A tyrosine on a helix of the target, cytochrome c556 from Gammaproteobacteria, offers a binder both an aromatic ring to lean on and a hydroxyl for hydrogen bonding. The binder here has 68 residues, arranged as two helices and a tail. All structures and effects on binding are a prediction model's informed guesses, not measurements.

Target: MHHLSRSGLSLLLVFLLGWLPIQAQAEMSARDVDLRIDTFDEIDRLFKALRFKVVNQRSTDRQGAMVYSSELVRLGYRLPDLFDHPSPREMFPQSRARPEIWNRKDRYDFLMDEFLDNLEKIHEDLSAGRMSQAGQLIDRTAQGCRRCHNTFRYR

Starting binder: LTQEEIRAQYQKFDDEYKVKINAIIGEAQAKLAASGGGAEAAAILEEMQEKLDKSLDEGLAKDKDDPI

Here is the predicted structure of the unmutated complex.
Amino acid sequence: MHHLSRSGLSLLLVFLLGWLPIQAQAEMSARDVDLRIDTFDEIDRLFKALRFKVVNQRSTDRQGAMVYSSELVRLGYRLPDLFDHPSPREMFPQSRARPEIWNRKDRYDFLMDEFLDNLEKIHEDLSAGRMSQAGQLIDRTAQGCRRCHNTFRYR
Amino acid sequence: LTQEEIRAQYQKFDDEYKVKINAIIGEAQAKLAASGGGAEAAAILEEMQEKLDKSLDEGLAKDKDDPI
């Protein structure tokens, strides 16, 4: 009875399995980039629709505005995890992300946290019927979007 | 686009979006009420989130610049 052939095969399997996690990490990072782009596109459309309803139209449709703000909060909280791995345009040509996101991660994380906090506060203001206060915060949040993009996004 | 065309585009998106979102949530609520809970409920919620994500594939013209 010879177990030596199984020991040799097991050593090869361990070696081959050691490479799979590396490939899975690279594939997950590529998947994160594609999901990140789609998530920002959806956030952009929802935020513009929210701003148009609340700020431009001064609509009294609080419940319809809350549909937008609740979806913005849901999608917004997906973003931090989609920047876990360095994935700038230099690695993924479809991306507009600058390397500074990861080279200045504390600054990026601060601006991201501010954005998410603003989305929550917009939703809270709408829920409480504070439509004018929500509108002012929506406008301030739009300015914050441009500030972050000027630092961390290619043209 | 003229201001009238922009307003019409946002009004159409607003009207259609509420219907889509409420239908997706309502379907998930009905499935949850019929489910035994546990893994089945988790799968229903995951499907709902996927449908919510897909509900945003149309409507307003894409704009990769700042929201305003």

Each round alters the running best, initially this starting binder.

## Round 1

What does L60S, in the binder's second helix, do?

Result: The variant is predicted to bind more weakly and is dropped. Leucine rests against target R45, whereas the serine variant cannot be placed confidently. Serine is probably too small and polar to cover arginine's hydrocarbon stem.

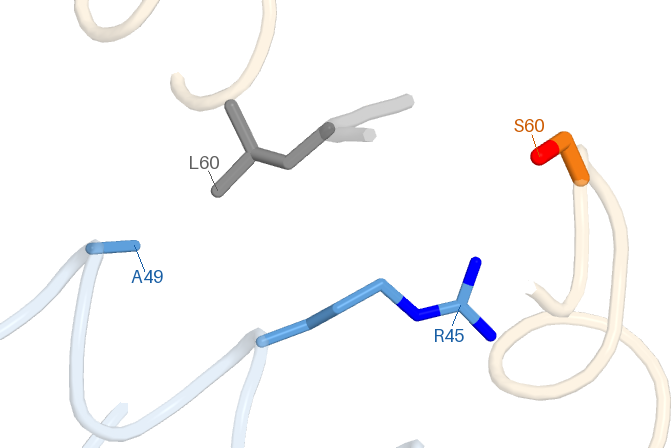
L60S near target R45 and A49, with the old side chain gray, the new one orange and target residues blue. The close-ups each come from a single predicted structure, whose polar contacts are dashed; a bond that most other predictions lack is treated as absent in the text.

## Round 2

How does P67Q in the tail fare?

Result: Weaker binding is predicted, so proline stays. It only grazes target K48, yet the variant has no reliable placement. That contact explains little, but proline's rigidity may steady the tail.

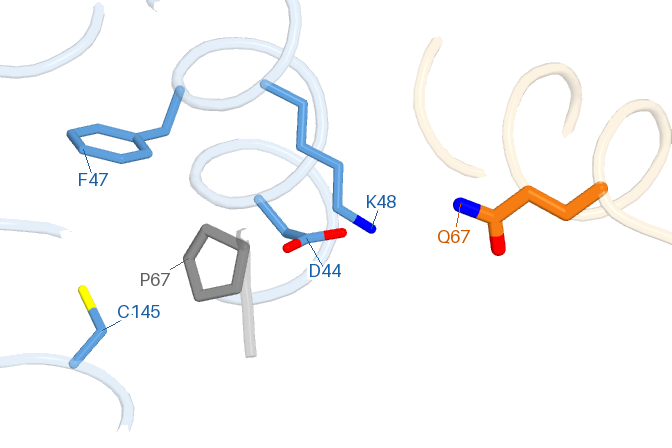
P67Q near target D44, F47 and K48.

## Round 3

What follows from E58N + D66L + I68E?

Result: This design is predicted to bind more tightly and becomes the running best. In the tail, L66 lies against target R45 and K48 and forms a backbone hydrogen bond with K48, where aspartate made only glancing contact. Binder E68 trades packing on target A142 for a salt bridge to K48. Position 58, in the second helix, makes no steady contact either way.

The binder shifts, linking its A61 to target R45 and its K62 to target D38, while its L56 and L60 lose some packing. No single substitution can be credited.

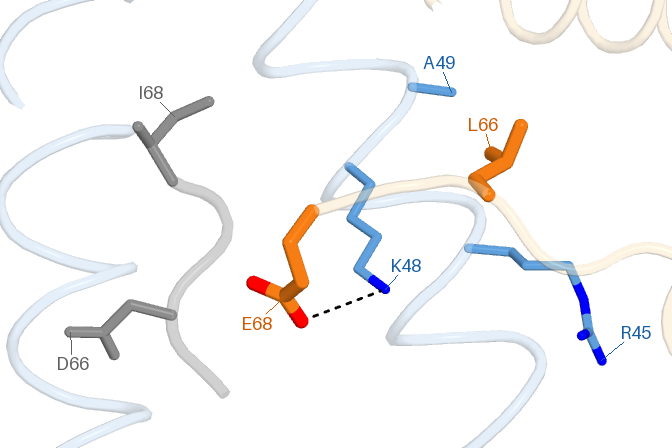
D66L + I68E near target R45, K48 and A49.

## Round 4

What happens with I21L + D65E, in the first helix and tail?

Result: Predicted binding is far weaker, and the pair is discarded. Binder I21 brushes target V67 and E71, and binder D65 brushes target R45. Such light contacts do not explain why these conservative substitutions leave the docking uncertain.

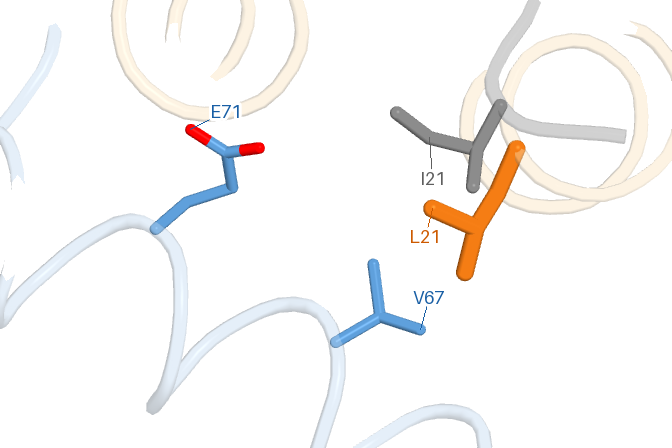
I21L near target V67 and E71.

## Round 5

How does D53S + E68I compare?

Result: The pair is predicted to bind more tightly and is carried forward. In the second helix, S53 replaces a salt bridge to target R74 with a hydrogen bond to E71. The restored binder I68 gives up the salt bridge to target K48 for a backbone hydrogen bond, and packs against D41, D44 and R45.

The binder moves again, and its first helix gains contacts with target F52, K53 and Q63 while leaving L46. The benefit may lie in this broader rearrangement.

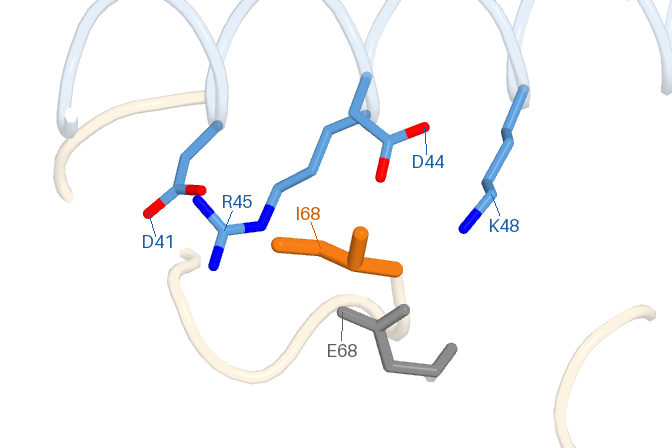
E68I near target D41, D44, R45 and K48.

## Round 6

What is the effect of Y17Q in the first helix?

Result: Far tighter binding is predicted, making this the running best. Tyrosine and glutamine both sit against target Y68, so the contacts do not explain the gain. A slimmer, more flexible side chain may fit better beside that ring.

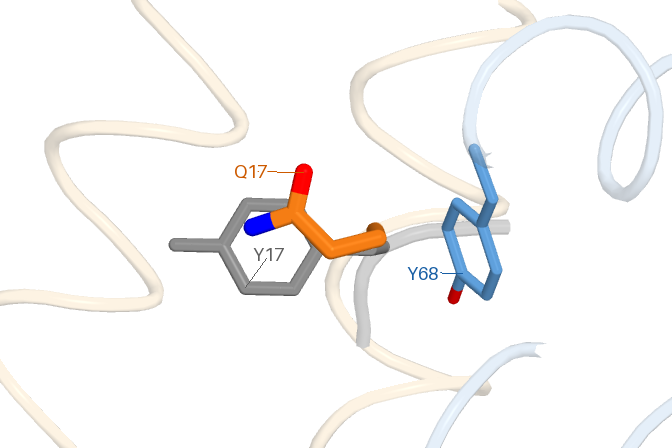
Y17Q beside target Y68.

## Round 7

What comes of D14R + L60F, one in each helix?

Result: The variant is predicted to bind far more weakly and is set aside. Binder D14 forms a salt bridge with target K53 and a hydrogen bond with Y68, while binder L60 nestles among target E42, R45 and L46. No dependable complex emerges after the change. Arginine may repel K53, and phenylalanine may be too bulky, but their effects cannot be separated.

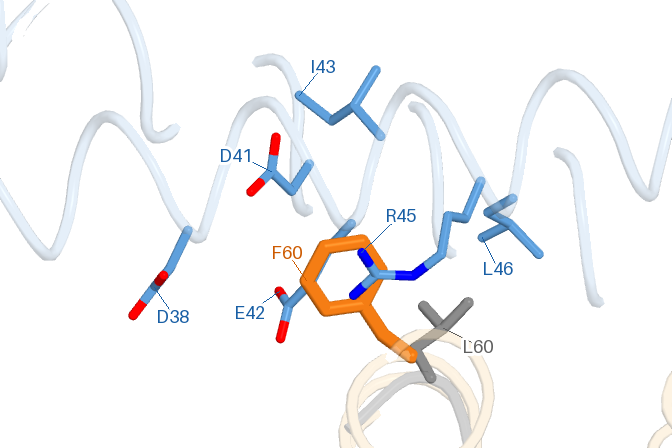
L60F near target E42, R45 and L46.

## Round 8

Where does R7N, early in the first helix, leave the design?

Result: Predicted binding is about the same, and R7 stays. Both side chains touch target F52, suggesting that this contact needs neither arginine's length nor its charge.

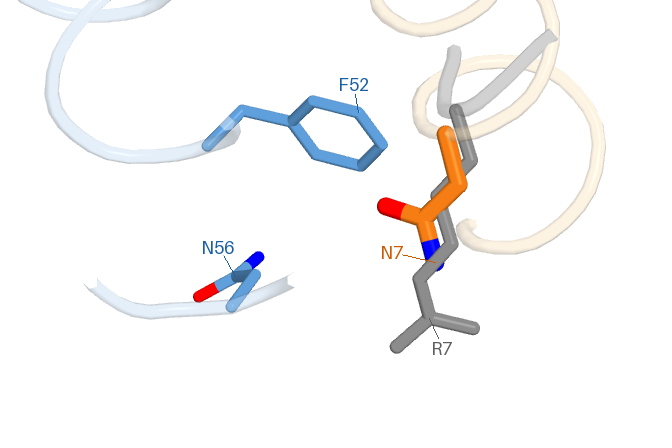
R7N near target F52 and N56.

## Round 9

What does L60S do in the current running best?

Result: It is predicted to bind far more weakly, so leucine remains. Binder L60 now packs against target E42, R45 and L46, with a backbone hydrogen bond to R45. With serine the binder's position is unresolved, plausibly because that packing is lost.

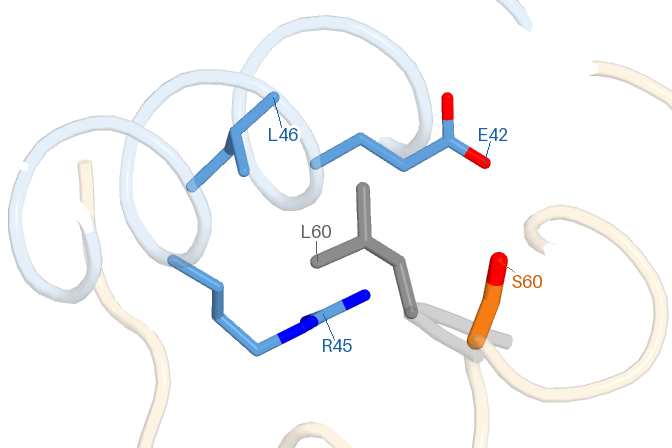
L60S near target E42, R45 and L46.

## Round 10

How does D57K + I68M, in the second helix and tail, turn out?

Result: Modelled binding is much weaker, and neither substitution is kept. Binder D57 sits near the like charges of target E42 and E71 but pairs with R74, while binder I68 rests on target D44. The variant has no convincing placement. Lysine might suit the glutamates yet repel R74, and methionine's share is unknown.

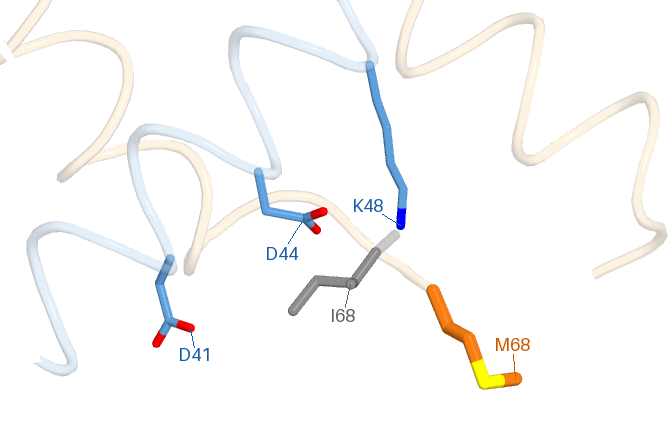
I68M near target D41, D44 and K48.

## Round 11

What about R7N + D14N + L60S?

Result: The combination is predicted to bind far more weakly and is dropped. The model cannot settle its position. L60S alone causes a large loss and R7N alone changes little, so the cost of removing binder D14's charge opposite target K53 remains unknown.

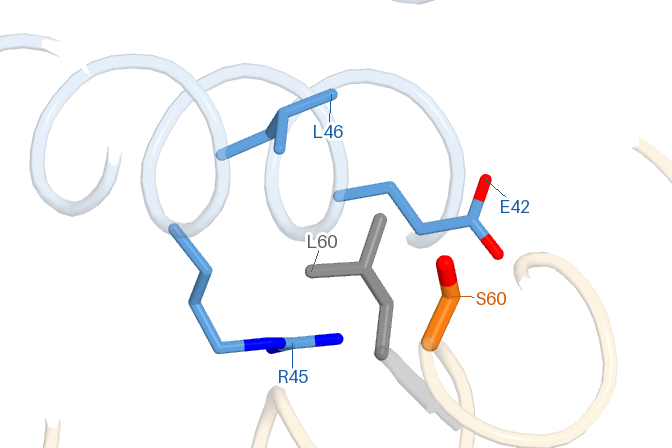
L60S beside target E42, R45 and L46.

## Round 12

What does D57K + K64D produce?

Result: Much weaker binding is expected, and the running best stands. The tail's K64 lies against target R45, and the variant yields no trustworthy contacts. Both designs containing D57K fare poorly, which casts suspicion on losing the bridge to target R74 without isolating it.

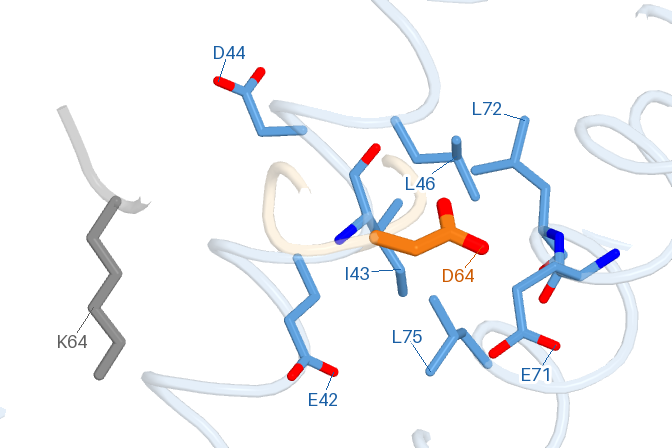
K64D with target E42, D44, L46 and E71.

## Round 13

How does the design respond to L66E in the tail?

Result: It is predicted to bind far more weakly, and the substitution is not kept. Leucine packs against target R45. Glutamate could in principle pair with that arginine, but no clear complex forms in the model. Added charge beside the binder's D63 and D65 may unsettle the tail.

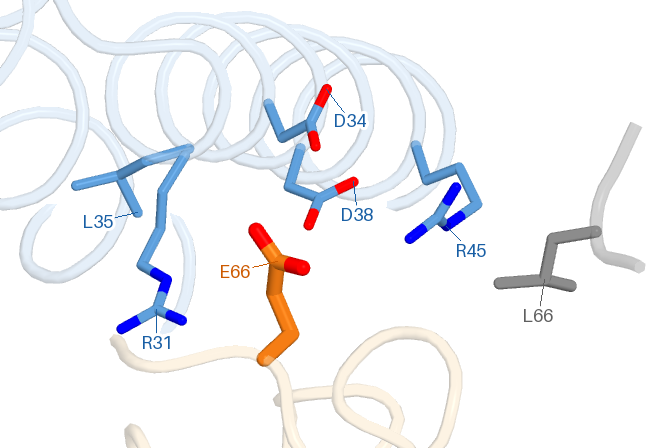
L66E with target R31, D34, D38 and R45.

## Round 14

What is the outcome of Q11V + L60E + L66Q?

Result: Predicted binding weakens sharply, and all three are discarded. In the first helix, Q11 touches target F52 and hydrogen-bonds to Q57, a bond valine's side chain cannot make. Both binder leucines that meet target R45 become polar, and E60 could repel target E42. Any of these might account for the uncertain docking.

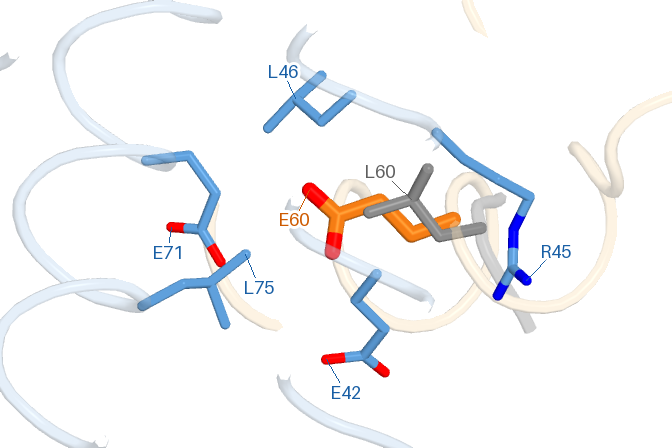
L60E near target E42, R45 and L46.

## Round 15

How does Y10D + I25N + Q49S, spread over both helices, fare?

Result: This variant is predicted to bind far more weakly and is left behind. Binder Y10 covers target K48, A49 and F52, binder I25 meets target Q63, and binder Q49 skims target S70. The variant cannot be reliably positioned. Losing the aromatic ring is a plausible cause, though it is not tested alone.

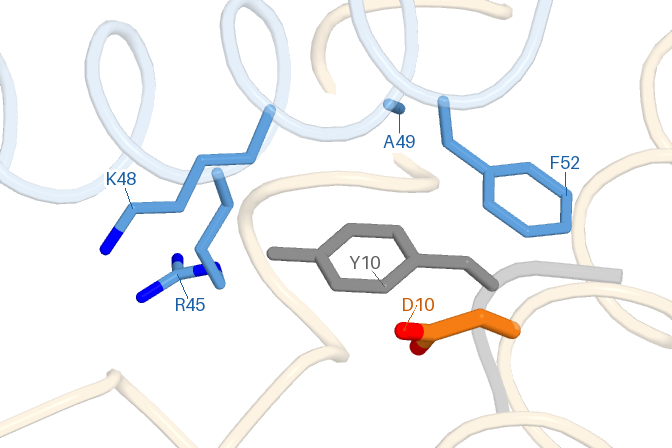
Y10D near target K48, A49 and F52.

## Round 16

What happens with D63I + L66E in the tail?

Result: The pair is predicted to bind more tightly and becomes the running best. Where D63 hardly reached target R45, I63 packs against it and makes a backbone hydrogen bond. Binder E66 exchanges leucine's packing for a backbone hydrogen bond with target K48. Binder D65 gains a salt bridge to that lysine, and binder I68 moves its backbone bonding from target K48 to D44 and H149.

This design differs from round 13 only by D63I, so that substitution makes the difference when E66 is present. Isoleucine may replace the lost nonpolar contact while relieving crowded negative charge.

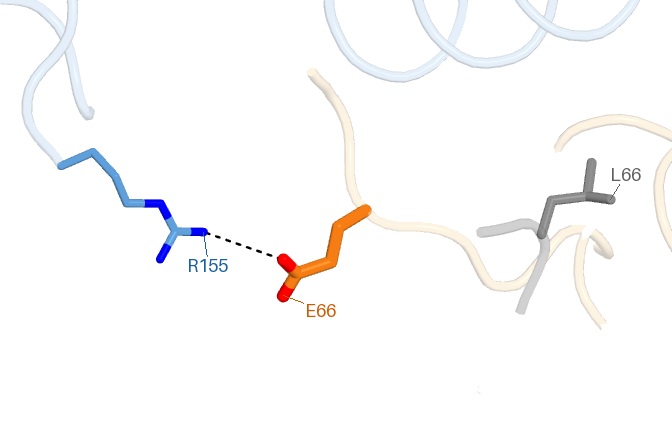
L66E with target R155.

## The overall best

The round 16 design is the overall best, predicted to bind far more tightly than the start. Relative to that sequence it carries Y17Q + D53S + E58N + D63I + D66E.

Final binder: LTQEEIRAQYQKFDDEQKVKINAIIGEAQAKLAASGGGAEAAAILEEMQEKLSKSLDNGLAKIKDEPI

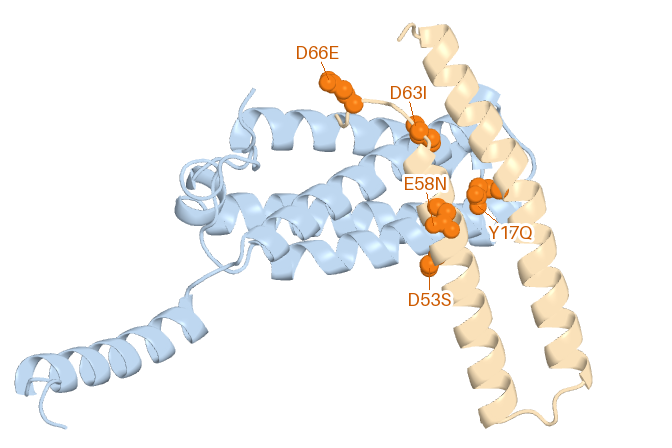
The final complex, with the target pale blue, the binder pale orange and side chains that differ from the start as orange spheres.

## What this target wants

The predictions most clearly favor leucine at binder position 60, against target R45 and L46, and glutamine over tyrosine at binder position 17, against target Y68. They also favor a tail with proline at 67 and a nonpolar side chain at 63 or 66 to meet target R45.

Combined substitutions give less direct support for an aromatic ring at binder position 10, aspartate at 14 opposite target K53, serine at 53 opposite target E71, and isoleucine at 68. Binder position 7 accepts arginine or asparagine.

The predictions argue against serine at 60, and against glutamate at 66 while 63 remains aspartate. Positive charge at 14 or 57, and aromatic or acidic side chains at 60, also look best avoided, although each appears only alongside other substitutions.